Q: The target is Protein yippee-like from Leptobrachium leishanense, possibly one domain of it. Target sequence: MTANHAPAQAFSGFPEVLRGVAMAMERQDGGAAHCLSQDWIFMCHSCGTVLTDSWNLCDTHSALQVIIVLRLTDDVIVEPKMQVFLGGPLKGCAYLCLRCRSCNAIVGFSLCSANDAFLALRSLFCLHKKQVTCYMLNSRVVIPGIQFHMKLQPLSGQIEERIP
The binder is an 80-residue minibinder. Starting binder sequence: MNILAYAFRILQQVYAGNPEFADRVDRVIRRYRRSSRRSRRELIEFAIEVLEIAHEFSRNPELKERLRRAIERLREIERR

Predicted complex (target, then binder):
């Protein structure tokens, strides 16, 4: 057993483009104390176009294999044609398709309506994990979206430990 | 720091079977989704707004107190 299926291949040119995006994110925040050293950039798996970032990250959904975000860059096209899922866990839900502007790949969807199980997803953007490559800022680690997992540190635990 | 993810993780108990809460939050999401402001302060304001709605809808005293603490911590961060 000698093969490792980890996505270790370097994406030539990605780190330099991503560094520019990371600097822009820091400038927008004005250098806040919660610097974004563990933030992620989410890119089109097919072509590397930046779709969104972890500032916009709301959740992931393991059954749907999606990354759920509040906003997308202008390089994601939200198609105006309303469609309806014909099967799967979202059967009957109305949605708008999301496409990468650069390569036209379908990268996700946005629910216009949802049953009770998926009410939290309505009006958010859901990116298919298999259509996303994730770049971790500062460490320059690249992983496929299917390996992306949120790690969340509670704000209350941090503050409580510092108050005598 | 994942401000939105933190807020949404706290909100999940209120989402369970509560379409009126979801409708209120949906209106806030749509407003912030259209905003041209792209700052950390705007994200904190969004998080506070949705947590305040969740506090209004929560009947569980323990959850209401967790929501109050989260809102206060976000306001402290906003003031910096």
């Amino acid at each position: 057993m000698t093969a490792n299926h980890a996505p270790a291949q370097a994406f030539s040119g990605f780190p330099e483009v991503l560094r520019g995006v990371a600097m822009a994110m820091e400038r927008q925040d004005g250098g806040a104390a919660h610097c974004l050293s563990q933030d992620w950039i989410f890119m089109c798996h097919s072509c590397g176009t930046v779709l969104t970032d972890s500032w916009n990250l709301c959740d992931t959904h393991s059954a749907l294999q999606v990354i759920i975000v509040l906003r997308l860059t202008d390089d994601v096209i939200v198609e105006p044609k309303m469609q309806v899922f014909l099967g799967g866990p979202l059967k009957g839900c109305a949605y708008l398709c999301l496409r990468c502007r650069s390569c036209n790949a379908i990268v996700g969807f946005s629910l216009c309506s949802a049953n009770d199980a998926f009410l939290a997803l309505r009006s958010l953007f859901c990116l298919h994990k298999k259509q996303v490559t994730c770049y971790m800022l500062n460490s320059r680690v690249v992983i496929p979206g299917i390996q992306f997992h949120m790690k969340l540190q509670p704000l209350s635990g941090q503050i409580e430990e510092r108050i005598p | 720091m994942n401000i939105l993810a933190y807020a949404f993780r706290i909100l999940q108990q209120v989402y369970a079977g509560n379409p009126e809460f979801a409708d209120r939050v949906d209106r806030v999401i749509r407003r912030y989704r259209r905003s041209s402001r792209r700052s950390r302060r705007e994200l904190i304001e969004f998080a506070i707004e949705v947590l305040e709605i969740a506090h209004e809808f929560s009947r569980n005293p323990e959850l209401k107190e967790r929501l109050r603490r989260a809102i206060e911590r976000l306001r402290e961060i906003e003031r910096r």
Where on the target does this binder sit?

A: On a patch that mixes oily and charged residues. Trp55, Leu70, Leu119, Leu124, Phe125, Met150 and Leu155 of the target supply the greasy surface, while Arg71, Arg122 and Asp59 add charge. The binder covers it mainly with helices 1, 2 and 3, and helix 4 touches the edge near Leu155. The structures and binding effects discussed here are plausible, but all are computed and none has been measured.

Q: Start with Y15M+R40V, in helices 1 and 3. Gain, loss or no change?

A: Loss, by prediction, and a plain one, so the starting design remains the best design so far. Tyr15 packs against the target's Ala120, and Arg40 forms a salt bridge with the target's Asp29. The variant is not placed confidently, so its new contacts can't be read. Valine has no charge to offer Asp29, which may contribute, but the two replacements are not separated.

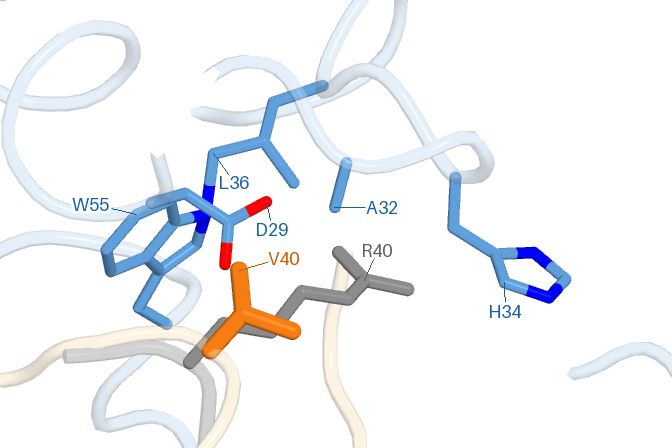
Close-up of R40V laid onto the earlier design's pose, with the old side chain in gray, the new one in orange and target residues including Asp29 and Trp55 in blue. In every panel, a dashed line is a polar contact in that particular model; the text follows the consensus of the predictions, so the two can differ.

Q: Would you expect D26E, in helix 2, to loosen this binder's hold on the target?

A: No, the hold is predicted to tighten by a large margin, and this variant becomes the best design so far. Asp26 already has a salt bridge with the target's Arg122 and a hydrogen bond to its Ser123. Glu26 keeps both and also packs against the two residues. The likely reason is size: glutamate carries the same charge on a longer side chain. The pose shifts, and contacts from Tyr15 to Ala120 and from Leu74 to Leu155 disappear.

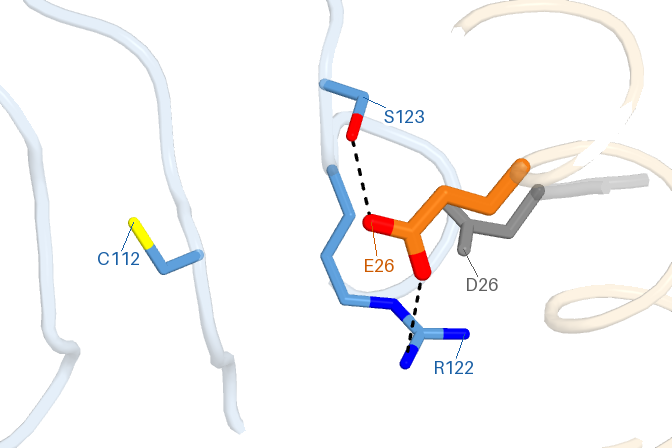
Close-up of D26E with the target's Cys112, Arg122 and Ser123.

Q: If you can, please tell me: with A5F+E26S, in helices 1 and 2, does the binder become less sticky toward the target?

A: Yes, much less sticky, according to the prediction, and the best design so far stands. Ala5 packs against the target's Met150, and Glu26 holds Arg122 and Ser123. No reliable pose emerges for the variant. Serine has no charge to pair with Arg122, and that may be part of the loss; the bulk of Phe5 could matter too, and the pair leaves this open.

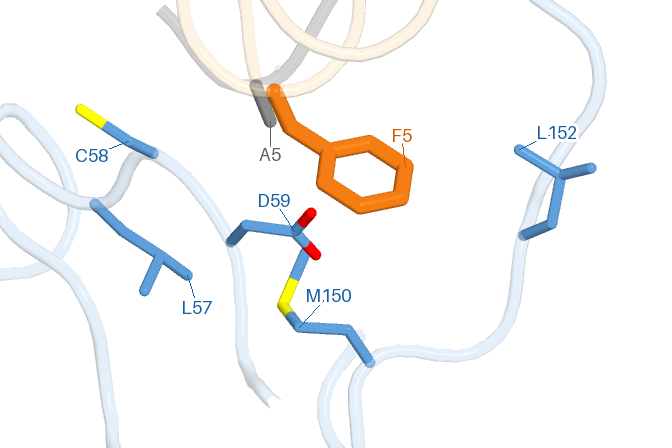
Close-up of A5F with target residues including Leu57, Met150 and Leu152.

Q: A5K+R30H, again in helices 1 and 2: gain, loss or no change?

A: Loss, and a large one in the model; the best design so far is kept. Ala5 rests on Met150, while Arg30 packs against the target's Ser123 and hydrogen-bonds to it. The variant's interface is too uncertain to read. Lysine puts a charge beside oily Met150, a plausible cost, though R30H may share the blame.

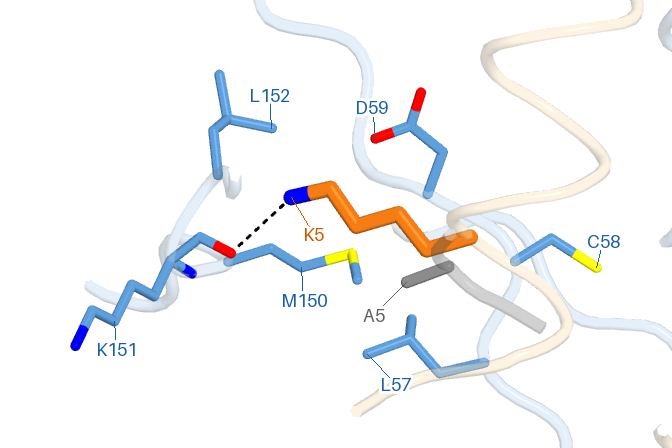
Close-up of A5K with target residues including Met150, Lys151 and Leu152.

Q: Would you expect Q13E+N60D, in helix 1 and a loop, to loosen the hold?

A: No, it is predicted to tighten plainly, and this variant is now the best design so far. Neither position has a steady contact with the target, before or after. The pose shifts, but the contacts don't explain the gain, and the two replacements can't be told apart.

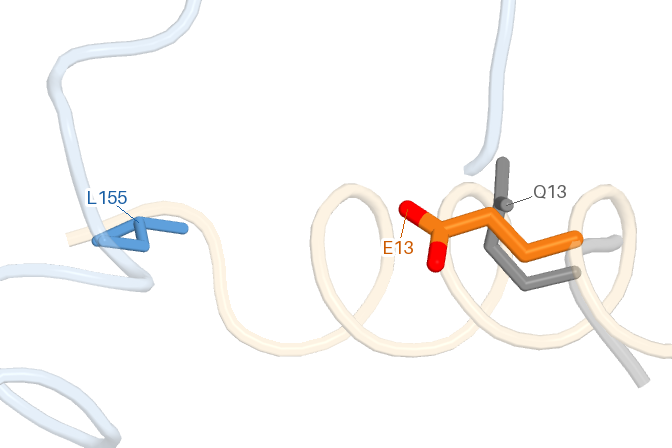
Close-up of Q13E with the target's Leu155.

Q: With Q12R+Y32F, in helices 1 and 2, does the binder become less sticky?

A: Yes, plainly less sticky, as predicted, so the best design so far doesn't change. Gln12 hydrogen-bonds to the target's Asp59, and Arg12 replaces that with a salt bridge. Residue 32 only grazes the target's Leu70 and Arg71, as tyrosine or as phenylalanine. Since opposite charges meet at Asp59, the contacts alone don't account for the loss.

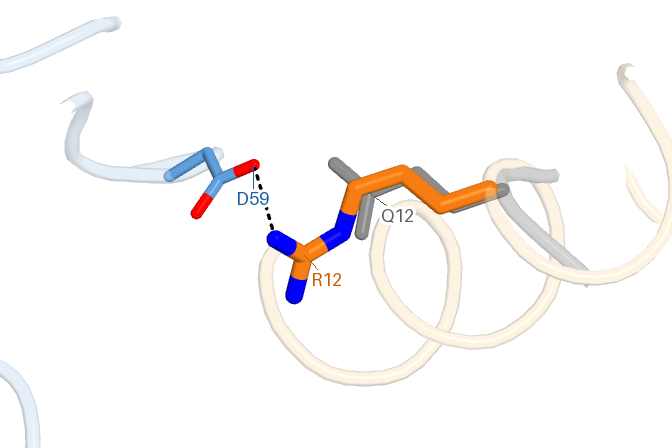
Close-up of Q12R with the target's Asp59.

Q: P19E+L43F, at helices 2 and 3: gain, loss or no change?

A: Loss, predicted to be large, and the best design so far holds its place. Pro19 lightly touches the target's Leu119, and Leu43 packs against its Trp55. The variant has no dependable pose. Phenylalanine is also oily but larger, so it may fit less well beside Trp55; this pair can't show whether that or P19E is responsible.

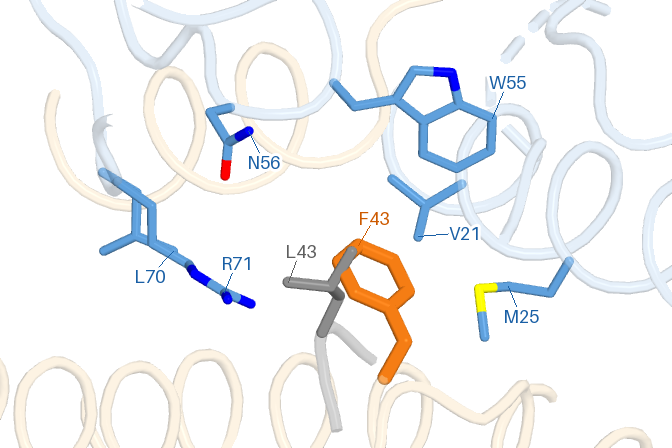
Close-up of L43F with target residues including Trp55, Leu70 and Arg71.

Q: Would you expect Q12R on its own to loosen the hold?

A: No, the hold is predicted to stay about the same, and the best design so far is retained. The hydrogen bond to Asp59 again becomes a salt bridge. As the pose shifts, Pro19 packs against Leu119 and Arg38 against Arg71, with no net benefit. Arginine is therefore tolerated here, which suggests that Y32F, alone or in combination, lies behind the earlier loss with Q12R+Y32F.

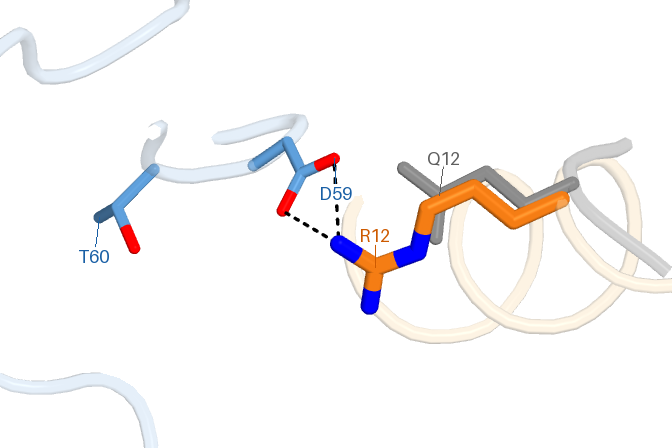
Close-up of Q12R with the target's Asp59 and Thr60.

Q: If L4E+A22R go in, at helices 1 and 2, is the binder less sticky?

A: Yes, far less sticky in the prediction, and the best design so far is unchanged. Leu4 packs against the target's Asn56, Cys58 and Leu70, and Ala22 against Leu119. The new contacts can't be trusted enough to describe. Both replacements put charge where an uncharged side chain met a largely oily surface, a likely cause, though their shares are unknown.

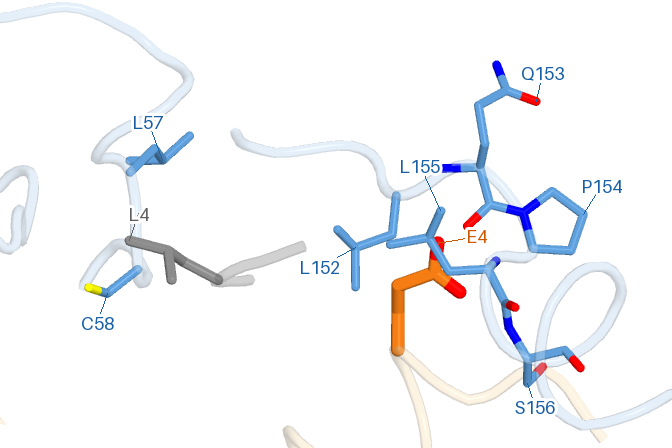
Close-up of L4E laid onto the earlier design's pose, with target residues including Cys58, Leu152 and Leu155.

Q: F8L+F46A, in helices 1 and 3: gain, loss or no change?

A: Loss, again a large one by prediction, leaving the best design so far in place. Phe8 packs against the target's Cys58 and Leu124, and Phe46 against Leu70. The variant's pose is unreliable. Both replacements shrink an oily side chain, so lost greasy contact is the likely reason, but not which position matters more.

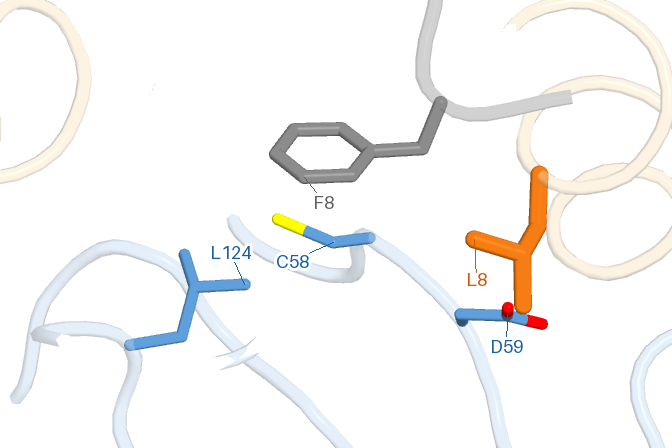
Close-up of F8L laid onto the earlier design's pose, with the target's Cys58, Asp59 and Leu124.

Q: Would you expect M1D+L74W, at the first residue and in helix 4, to loosen the hold?

A: Yes, it is expected to loosen greatly, and the best design so far carries on. Met1 only brushes the target's His34, and Leu74 has no steady contact in this pose. The variant can't be placed with confidence. So the contacts give little explanation, and either replacement could be at fault.

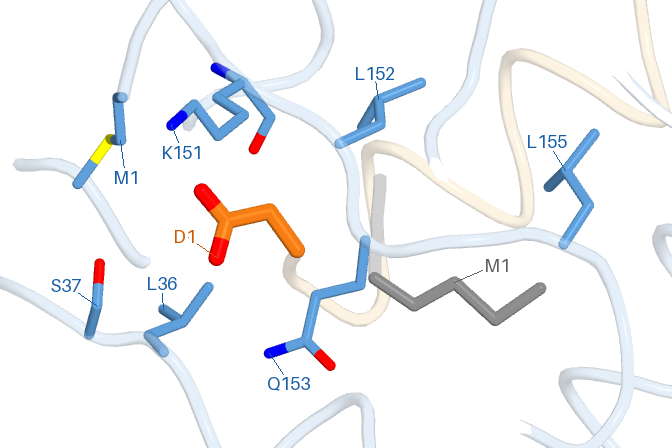
Close-up of M1D with target residues including Lys151, Leu152 and Leu155.

Q: With I10G+Y15W, both in helix 1, does the binder become less sticky?

A: Yes, much less sticky, the model predicts, and the best design so far remains. Tyr15 hydrogen-bonds to the backbone of the target's Asp116; Trp15 instead packs against Leu119 and Ala120. Ile10 has no steady contact, and Gly10 just reaches Leu155. Arg30 loses its packing on Ser123. Tryptophan can't be blamed with certainty, because glycine tends to make a helix more flexible.

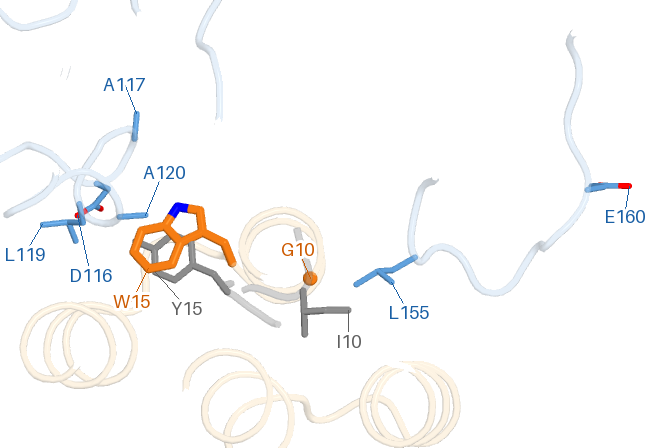
Close-up of Y15W and I10G with target residues including Asp116, Leu119 and Leu155.

Q: E26H+R66V, in helices 2 and 4: gain, loss or no change?

A: Loss, large in the prediction, and the best design so far is untouched. Glu26 is bound to Arg122 and Ser123, whereas Arg66 has no steady target contact. The variant yields no clear pose. Histidine lacks glutamate's negative charge, so losing the pairing with Arg122 is a likely reason, though R66V is not ruled out.

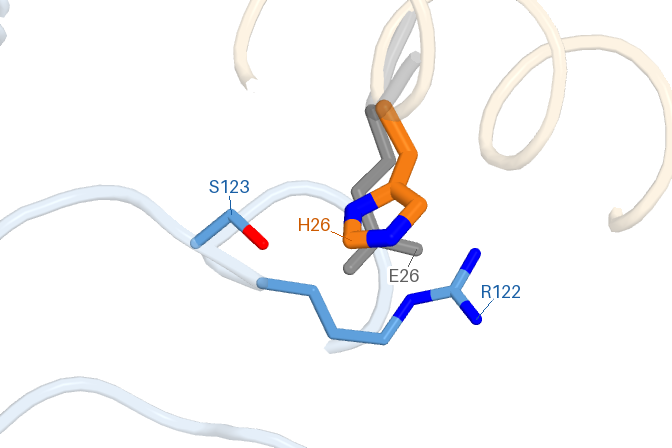
Close-up of E26H laid onto the earlier design's pose, with the target's Arg122 and Ser123.

Q: Would you expect P19E+R33Q, both in helix 2, to loosen the hold?

A: No, it is predicted to tighten plainly, and this variant becomes the best design so far. Glu19 packs against Leu119, which Pro19 only grazed. Arg33 packs against Leu70, Ser123 and Phe125 and hydrogen-bonds to Ser110 and the backbone of Ser123. Gln33 gives up Ser110 but hydrogen-bonds to the backbones of both Leu70 and Ser123. The pose shifts, and Tyr15 trades its bond to Asp116 for packing on Leu119 and Ala120. Glutamine's uncharged polar group may suit this spot, but the pair shares the credit.

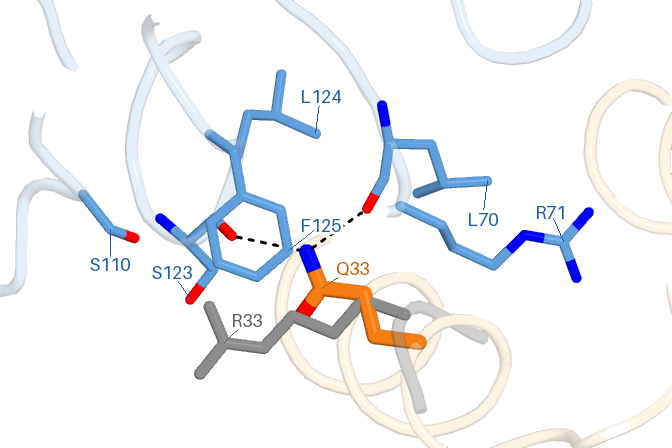
Close-up of R33Q with target residues including Leu70, Ser123 and Phe125.

Q: Does A70E, in helix 4, make the binder less sticky?

A: Yes, plainly less sticky, by prediction, so the best design so far stays. Ala70 has no steady contact, and Glu70 only skims the target's Leu155 and Ser156. A charge beside oily Leu155 is a likely drawback, and here the replacement stands alone.

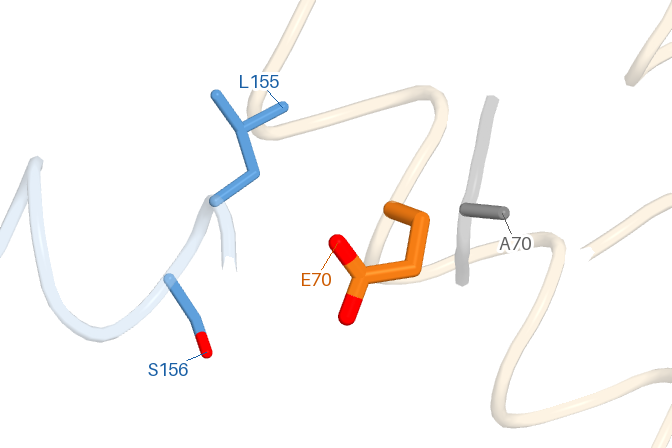
Close-up of A70E with the target's Leu155 and Ser156.

Q: A5P+Y32F, in helices 1 and 2: gain, loss or no change?

A: Loss, a large one as modelled, and the best design so far is not replaced. Pro5 still packs against Met150 and adds Leu57, while Phe32 gains a backbone hydrogen bond to Arg71. Leu74 loses Leu155. The contacts look no poorer overall, so they don't explain the result; proline's tendency to disturb helices may.

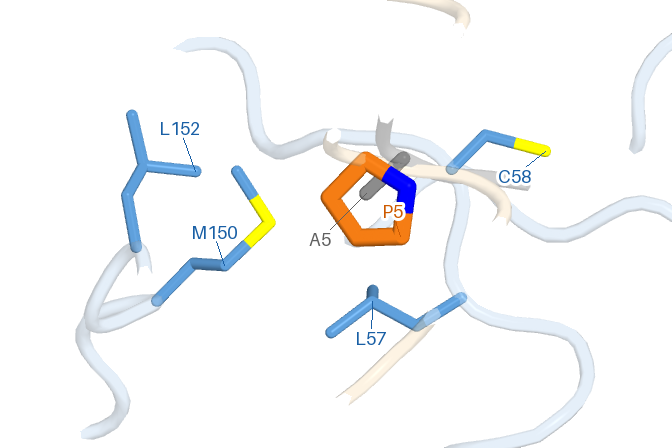
Close-up of A5P with the target's Leu57, Cys58, Met150 and Leu152.

Q: Which design is the overall best?

A: The one from P19E+R33Q, which also carries D26E, Q13E and N60D. It is predicted to bind far better than the start. Final binder sequence: MNILAYAFRILQEVYAGNEEFADRVERVIRRYQRSSRRSRRELIEFAIEVLEIAHEFSRDPELKERLRRAIERLREIERR

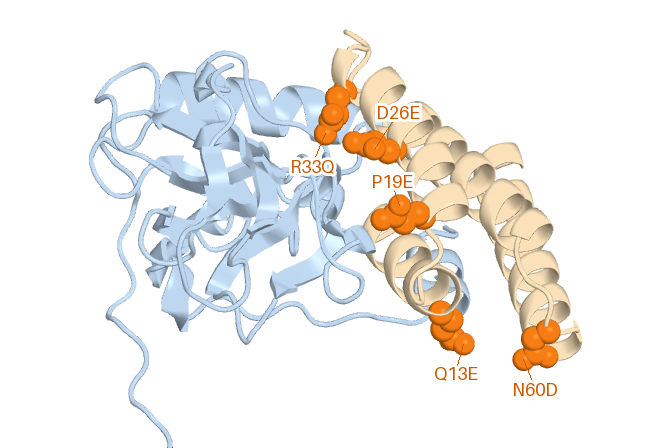
The whole final complex, with the target in pale blue, the binder in pale orange and the side chains that differ from the start as orange spheres.

Q: What, then, does this target want from a binder?

A: The predictions favor an oily core ringed by well-placed charge. Leu4, Phe8, Leu43 and Phe46 of the binder cover the target's Cys58, Leu124, Trp55 and Leu70; each was replaced only within a losing pair, so keeping them is prudent rather than proven. Position 5, facing Met150, favors small alanine: phenylalanine, lysine and proline all came with large predicted losses, though always beside another replacement.

The clearest lesson is at position 26, where a long acidic side chain suits Arg122 and Ser123. Glutamate beat aspartate on its own, while serine and histidine appeared in losing pairs. Position 12 accepts glutamine or arginine opposite Asp59. Position 33 seems to suit glutamine, and position 19 tolerates glutamate, with the doubt that they gained together. Tyrosine looks the safer choice at 15 and 32, again judging from pairs.

What to avoid is charge against the oily patches, most clearly glutamate at position 70 near Leu155, and loss of the acid that faces Arg122. Contacts alone are an imperfect guide: some variants gained contacts and were still predicted to bind worse.